The starting design is a 78-residue minibinder directed at a bacterial nucleotidyltransferase domain-containing protein.

Target sequence: MGWPQLNHARMPVVLKEIPPLPPGWLKVSEHRERWECLRREAQEEARRLARILVDEYGALRVWLIGSTAGVWIFHEYSDVDIVVEGLDDRTFTRAWTRVPDLSRFRIDLRPRDELSDERWARLIPRPVLLAERP

Starting design: GTLDMQVEVVIDTSDREEIRKLLRKKIKEEFKKQGVELPDEQADIVTDYIRRNDPELSGPGPPEKNKIVIYKFRASVN

Predicted structure:
Amino acid sequence: MGWPQLNHARMPVVLKEIPPLPPGWLKVSEHRERWECLRREAQEEARRLARILVDEYGALRVWLIGSTAGVWIFHEYSDVDIVVEGLDDRTFTRAWTRVPDLSRFRIDLRPRDELSDERWARLIPRPVLLAERP
Amino acid sequence: GTLDMQVEVVIDTSDREEIRKLLRKKIKEEFKKQGVELPDEQADIVTDYIRRNDPELSGPGPPEKNKIVIYKFRASVN
Repeated sequence: MGWPQLNHARMPVVLKEIPPLPPGWLKVSEHRERWECLRREAQEEARRLARILVDEYGALRVWLIGSTAGVWIFHEYSDVDIVVEGLDDRTFTRAWTRVPDLSRFRIDLRPRDELSDERWARLIPRPVLLAERP
Repeated sequence: GTLDMQVEVVIDTSDREEIRKLLRKKIKEEFKKQGVELPDEQADIVTDYIRRNDPELSGPGPPEKNKIVIYKFRASVN
């Protein structure tokens, strides 16, 4: 049964139960210093993973984007957004399935060619180069 | 107090970034309906928490589209 204000009566409706928000989620100012420390740890982790992507998977370049790079708040539920250049589809799939397991952070790994050049040029903050093949 | 949230999202795209933007908007609307004007930073936290707890949004491959998803959760607002 759809909601009354929606004109999508034939679309399936999926109900998803999410665990309660943790206490203190509203208290951003109380966590800001700790979350900035966490951002720095995430940046260090991203550099480590980038080296693995270059050395073990043959990536041409590896970039950091998103909140870990400093545009909006980095918090305990944030992803670490990593963009990889130079892997063919098969190699990227292997990296995607294995590299995130090397980290306690949630890693969002994407191939560079998934993003248009226009979108890449407009990223804020600018992508940070983490590693490059010699 | 504690609020019972129901956030409804019409998913008609498989683009994760577009879904995130829509989810964030719907989260802010639902909190506003319940008397809470949610600042952008807190909206991002709730959005990312929901995405982390939805395997379809956080897992491999494009999300399935042409559906309505209702996210139910409780939020303490003190």

The binder's second strand pairs, backbone to backbone, with the target stretch from Pro12 to Leu21. Its second helix lies across target Ile18, Leu21, Trp25, His75 and Tyr77, while its first helix reaches target Arg119. All structures here are predictions, and every effect on binding is computed from their interfaces rather than measured.

## Position 31

What happens with leucine in place of Phe31, in the binder's first helix?

The variant ranks better and becomes the running best. Phe31 rests against target Trp25, whereas the smaller leucine has no consistent partner, and binder Leu38 and Gln42 also leave that tryptophan. Elsewhere, binder Glu17 reaches target Ile124, binder Glu18 forms a salt bridge with target Arg122, and binder Asp44 meets target Ile73. The gain may come from this resettling of the interface.

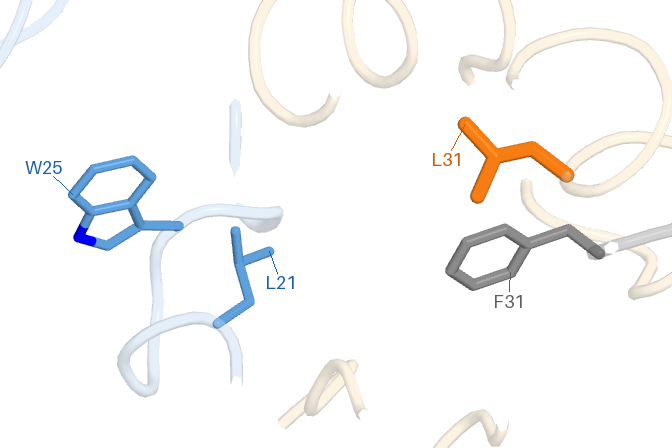
Leucine in place of Phe31 near target Leu21 and Trp25, with the old side chain gray, the new one orange and target residues blue. Here and below, any dashes link polar atoms that lie close in one sampled model; the text counts only contacts that most of the models share.

## Position 69

How does phenylalanine in place of Val69, in the second strand, fare?

It ranks about the same, so the running best stands. Valine touches target Lys16, and the larger ring keeps that contact while extending to target Val14. There seems to be room for bulk here, but little reward for it.

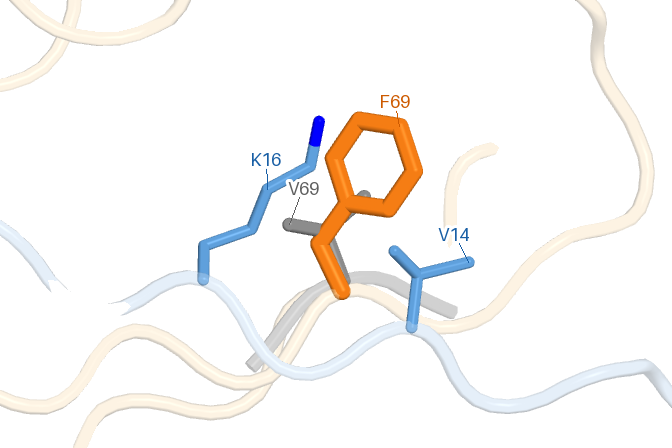
Phenylalanine in place of Val69, with target Val14 and Lys16.

## Position 15

What follows from valine in place of Asp15, in the loop before the first helix?

Predicted binding is stronger, and the edit joins Leu31 in the running best. The aspartate's salt bridge with target Arg119 gives way to nonpolar contact with the same residue, while binder Arg16 gains a salt bridge with target Glu114. Arginine has a hydrocarbon stem as well as a charged tip, and covering that stem may be worth more than an exposed charge pair.

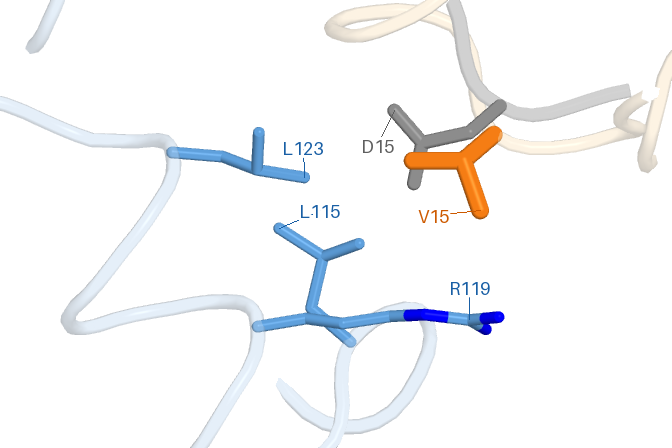
Valine in place of Asp15, with target Leu115, Arg119 and Leu123.

## Position 72

What is the effect of tryptophan in place of Lys72, in the second strand?

This variant ranks far worse and is set aside. Lys72 makes backbone hydrogen bonds with target Lys16 and Ile18, but with tryptophan the binder cannot be placed reliably. Those bonds need no particular side chain, so the contacts do not explain the loss.

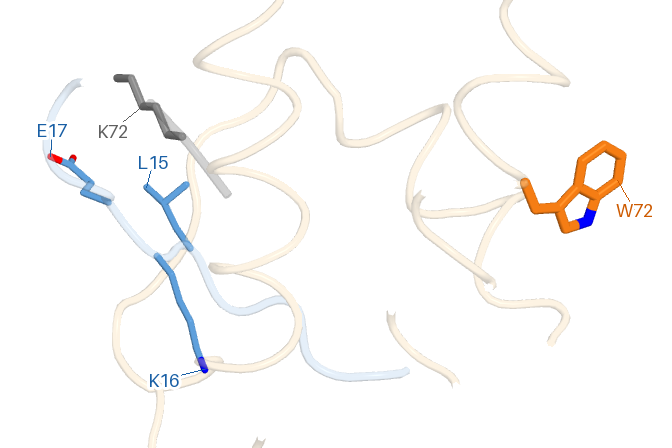
Tryptophan in place of Lys72, laid onto the earlier pose beside target Leu15, Lys16 and Glu17.

## Position 48

How does the design respond to serine in place of Asp48, in the second helix?

Predicted binding is much weaker, and aspartate stays. In the running best, Asp48 hydrogen-bonds to target Trp72; the serine variant has no dependable binding arrangement. Serine can also form hydrogen bonds, but it is shorter and uncharged, and may be unable to stand in for the carboxylate.

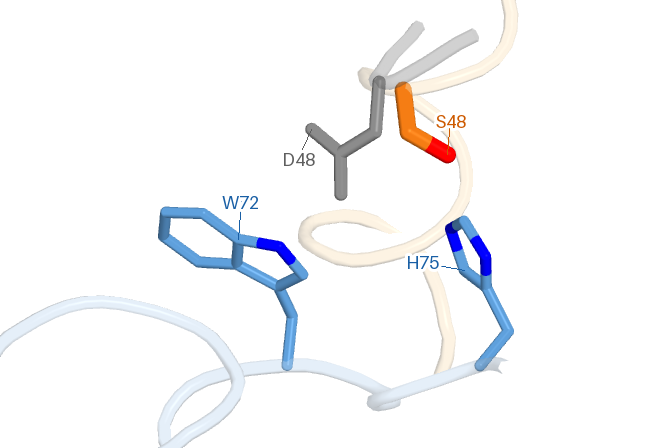
Serine in place of Asp48, laid onto the earlier pose beside target Trp72 and His75.

## Position 44

What comes of proline in place of Asp44, also in the second helix?

The edit is predicted to be very harmful and is dropped. Asp44 lies against target Trp72, while proline only grazes target His75. Farther off, binder Val15 loses target Arg119, and binder Glu17 leaves target Leu123 and Ile124. Proline lacks the backbone hydrogen that a helix uses for bonding, so a distortion may spread across the interface.

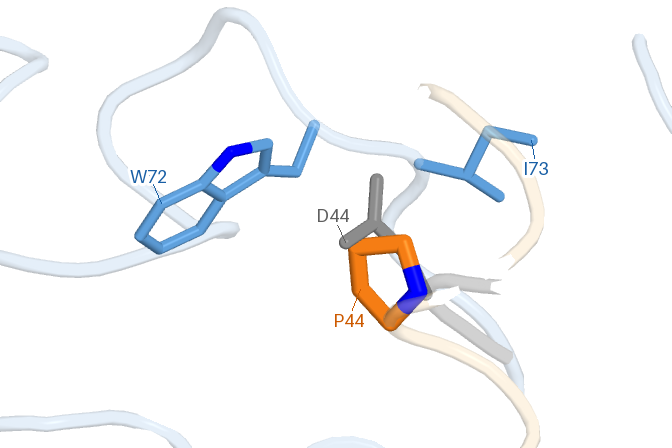
Proline in place of Asp44, with target Trp72 and Ile73.

## Positions 31 and 72

What happens with phenylalanine in place of Leu31 together with tryptophan in place of Lys72?

The pair is superior by the score, and both edits join Val15 in the running best. The restored Phe31 meets target Trp25, as do binder Leu38, Gln42 and Val46. Binder Trp72 keeps the backbone bonds to target Lys16 and Ile18 and adds contact with target Glu17.

The same tryptophan fares badly alongside Leu31, so its effect depends on context, perhaps on a well-filled cluster around target Trp25. Neither edit can take the credit alone.

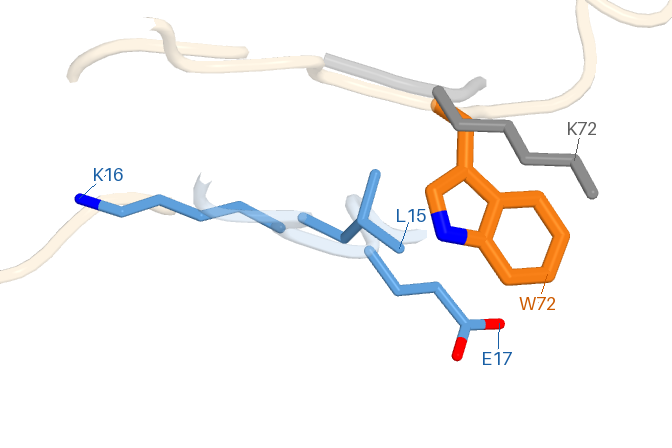
Tryptophan in place of Lys72, with target Leu15, Lys16 and Glu17.

## Position 73

Where does isoleucine in place of Phe73, in the second strand, leave the design?

The ranking hardly moves, and phenylalanine is kept. Its ring spans target Ile18 and Leu21, whereas isoleucine reaches only Ile18. Binder Phe31, Leu38 and Gln42 lose target Trp25, but binder Arg74 gains a salt bridge with target Glu17, which may help offset the losses.

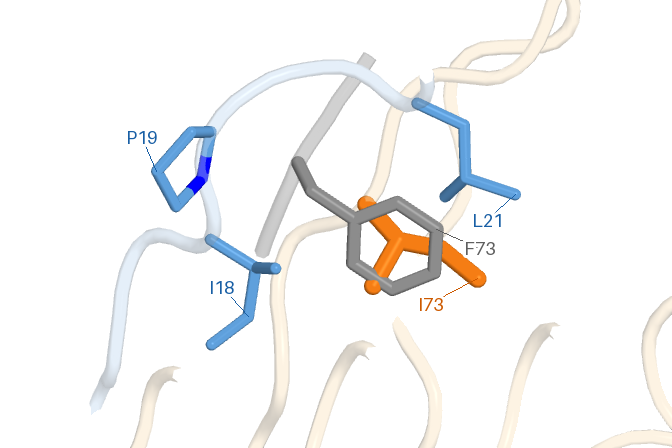
Isoleucine in place of Phe73, with target Ile18, Pro19 and Leu21.

## Positions 16 and 78

How does proline in place of Arg16 fare when combined with glutamine in place of Asn78?

The combination ranks far worse, and neither edit is kept. Arg16, in the first helix, pairs with target Glu114 while sitting near the like-charged target Arg110. Asn78, at the chain's end, only brushes target Leu26 and Lys27. The variant yields no trustworthy placement. Losing the salt bridge and constraining the backbone is the likelier cause, but the edits are not tested separately.

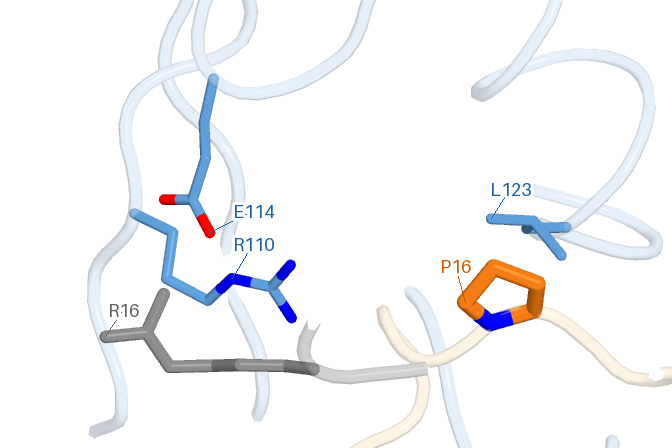
Proline in place of Arg16, laid onto the earlier pose beside target Arg110, Glu114 and Leu123.

## Position 67

What does leucine in place of Lys67, in the second strand, do?

It is far inferior by the score, so lysine remains. Lys67 sits near target Lys16, and removing a like charge might be expected to help. Yet the model cannot settle on how the leucine variant binds, a result the contacts leave unexplained.

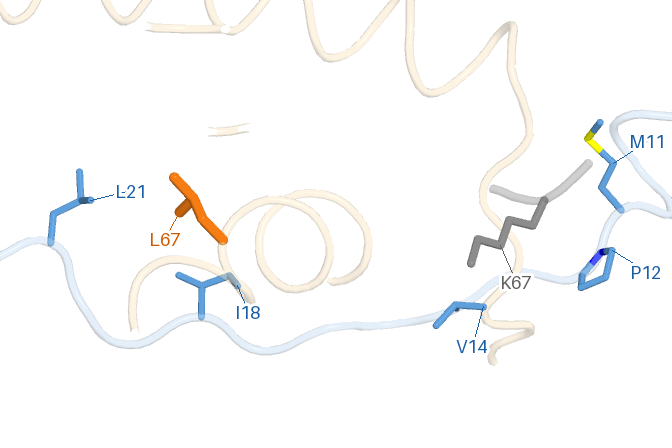
Leucine in place of Lys67, laid onto the earlier pose with target Met11, Pro12, Val14, Ile18 and Leu21.

## Position 18

What is the result of methionine in place of Glu18, in the first helix?

The edit is predicted to be harmless but brings no gain, and the running best is unchanged. Glutamate forms a salt bridge with target Arg122 and touches target Leu123; methionine keeps only the leucine contact. The salt bridge appears dispensable, at least when a flexible nonpolar side chain takes over.

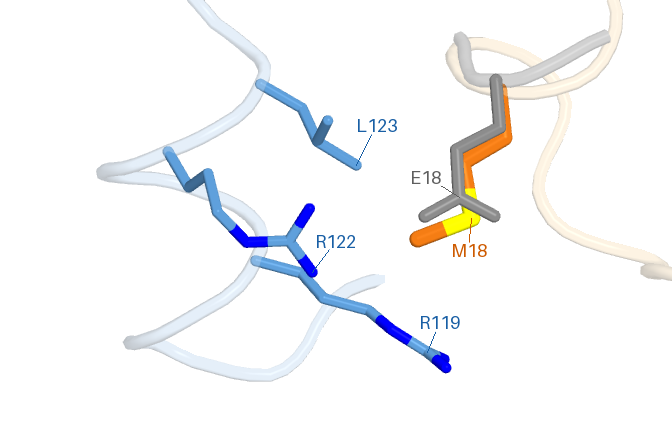
Methionine in place of Glu18, with target Arg119, Arg122 and Leu123.

## Position 50

How does asparagine in place of Ile50, in the second helix, rank?

It ranks far worse and is discarded. Ile50 makes a hydrophobic contact with target Ile18, and with asparagine the binder's position becomes uncertain. A polar amide probably suits this oily spot poorly, since it would give up water without finding hydrogen-bond partners.

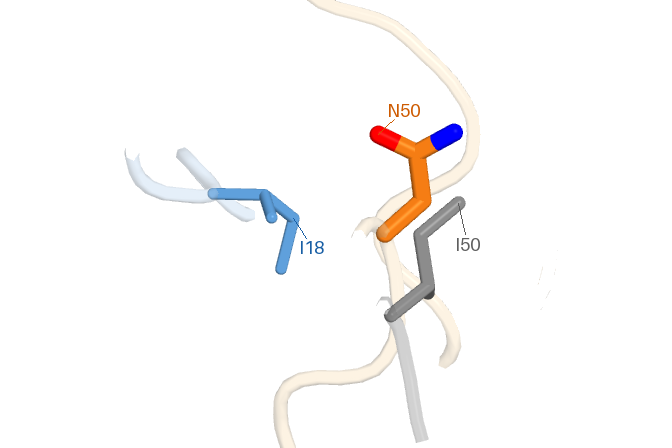
Asparagine in place of Ile50, laid onto the earlier pose beside target Ile18.

## Position 48 again

What happens with arginine in place of Asp48?

Predicted binding is far weaker, and the edit is not kept. Asp48 now hydrogen-bonds to both target Trp72 and His75 and nestles against the tryptophan. The arginine variant has no reliable fit. With both a small neutral residue and a long positive one faring badly, the site seems to prefer a compact, negatively charged hydrogen-bond acceptor.

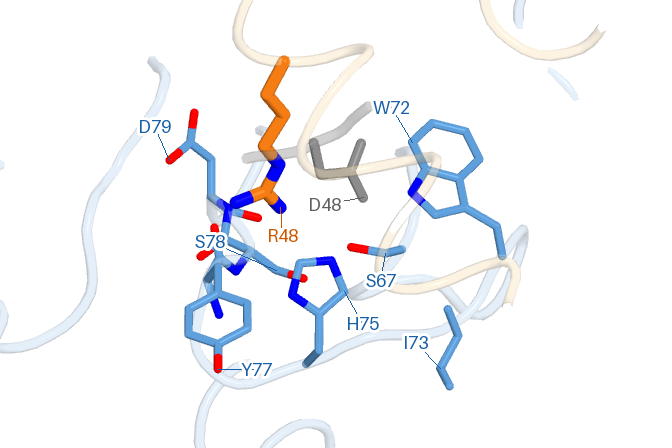
Arginine in place of Asp48, laid onto the earlier pose near target Trp72, His75, Tyr77 and Asp79.

## Position 17

What follows from proline in place of Glu17, in the first helix?

The variant falls far below the running best in rank, so glutamate stays. It forms a salt bridge with target Arg110 and lies against target Leu123 and Ile124, whereas proline touches only target Leu115. Binder Val15 also loses target Arg119, and binder Arg16 loses its bridge to target Glu114. The short, rigid ring appears to unseat this end of the helix.

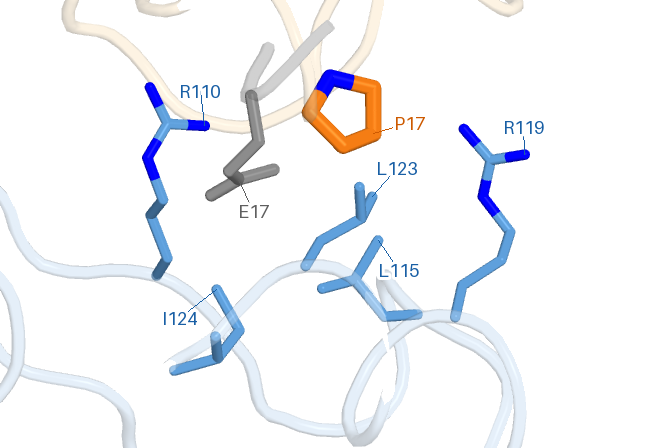
Proline in place of Glu17, with target Arg110, Leu115, Arg119, Leu123 and Ile124.

## Position 45

What is the effect of asparagine in place of Ile45, in the second helix?

This edit is predicted to be severely harmful and goes no further. Ile45 sits against the rings of target Trp35 and His75, and the variant gives no convincing complex. Asparagine is similar in size but polar, which suggests that these rings need a hydrophobic partner.

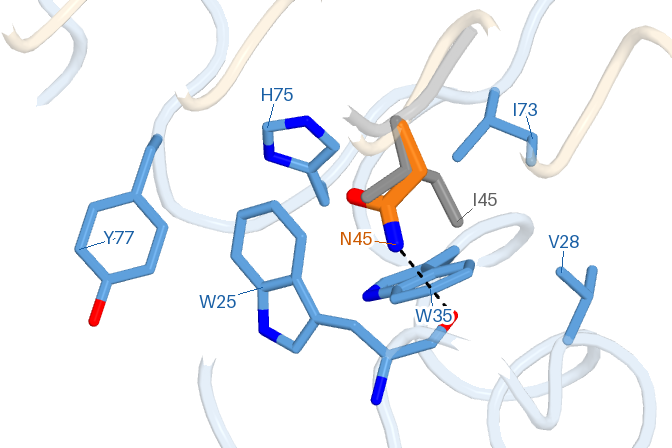
Asparagine in place of Ile45, with target Trp25, Val28, Trp35, Ile73, His75 and Tyr77.

## Position 49

How does the design fare with proline in place of Tyr49, in the second helix?

It ranks much worse, and tyrosine is retained. Tyr49 lies along the target from Ile18 to Pro22, touches target Tyr77, and hydrogen-bonds to the backbone of target Pro19 and Pro20. No credible binding mode emerges with proline. It removes the ring and hydroxyl and may also bend the helix, and these effects cannot be separated here.

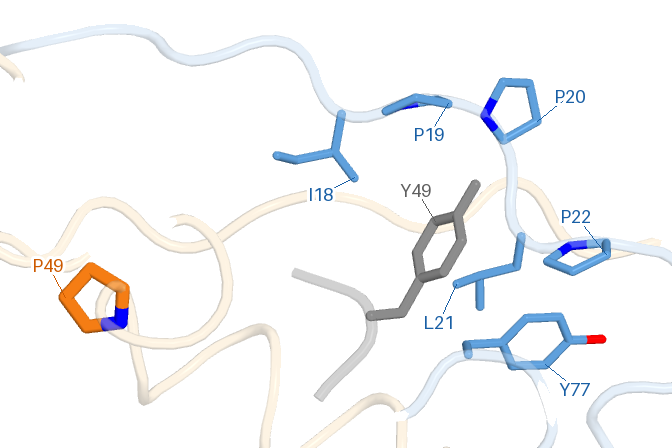
Proline in place of Tyr49, laid onto the earlier pose with target Ile18 through Pro22 and Tyr77.

## Position 50 again

What comes of threonine in place of Ile50?

Predicted binding is much weaker, leaving the running best as it is. Threonine still touches target Ile18, but binder Arg16 and Glu18 lose their salt bridges and binder Glu17 leaves target Ile124. A new bridge from binder Arg51 to target Asp79 does not make up the difference. As with asparagine, a more polar side chain seems a poor substitute, even when the contact survives.

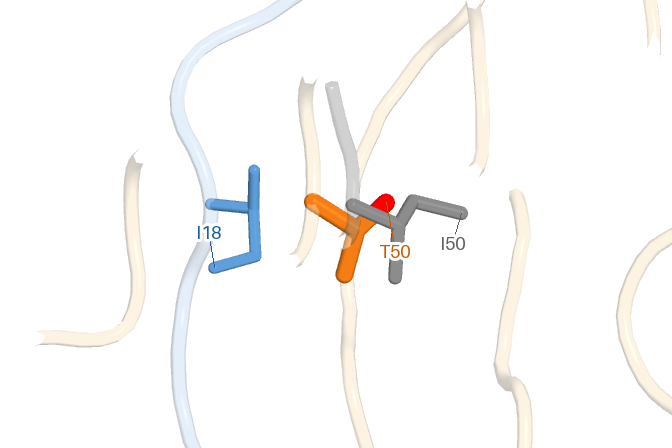
Threonine in place of Ile50, with target Ile18.

## The overall best

The best design carries valine in place of Asp15 and tryptophan in place of Lys72, with position 31 back at phenylalanine. It ranks far better than the start, and its interface is predicted with confidence.

Final design: GTLDMQVEVVIDTSVREEIRKLLRKKIKEEFKKQGVELPDEQADIVTDYIRRNDPELSGPGPPEKNKIVIYWFRASVN

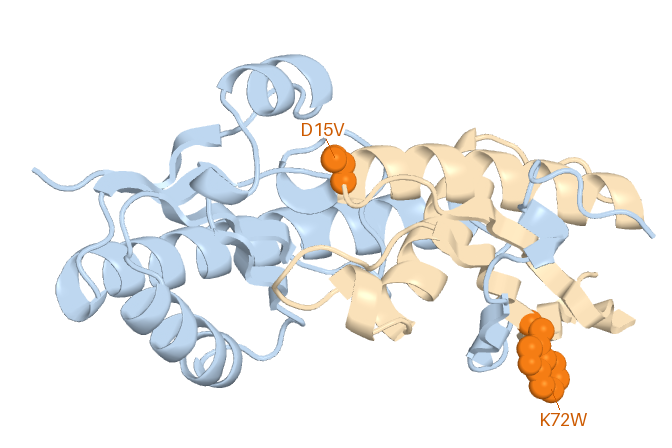
The whole final complex, with the target pale blue, the binder pale orange and side chains that differ from the start as orange spheres.

## What this target wants

The predictions favor a binder strand paired with the target's Pro12 to Leu21 stretch, beside an intact helix. That helix does best with hydrophobic Ile45 against target Trp35 and His75, hydrophobic Ile50 against target Ile18, Tyr49 along the proline-rich loop, and Asp48 bonding to target Trp72 and His75.

Around the first helix, they favor nonpolar valine at binder position 15 against target Arg119, and keeping binder Arg16 and Glu17 opposite target Glu114 and Arg110. Tryptophan at binder position 72 is favored with Phe31 but not with Leu31. Binder positions 18, 69 and 73 tolerate the hydrophobic replacements tried, without gain.

The predictions argue against proline in the contacting helices, polar residues at binder positions 45 and 50, serine or arginine at 48, and leucine at 67.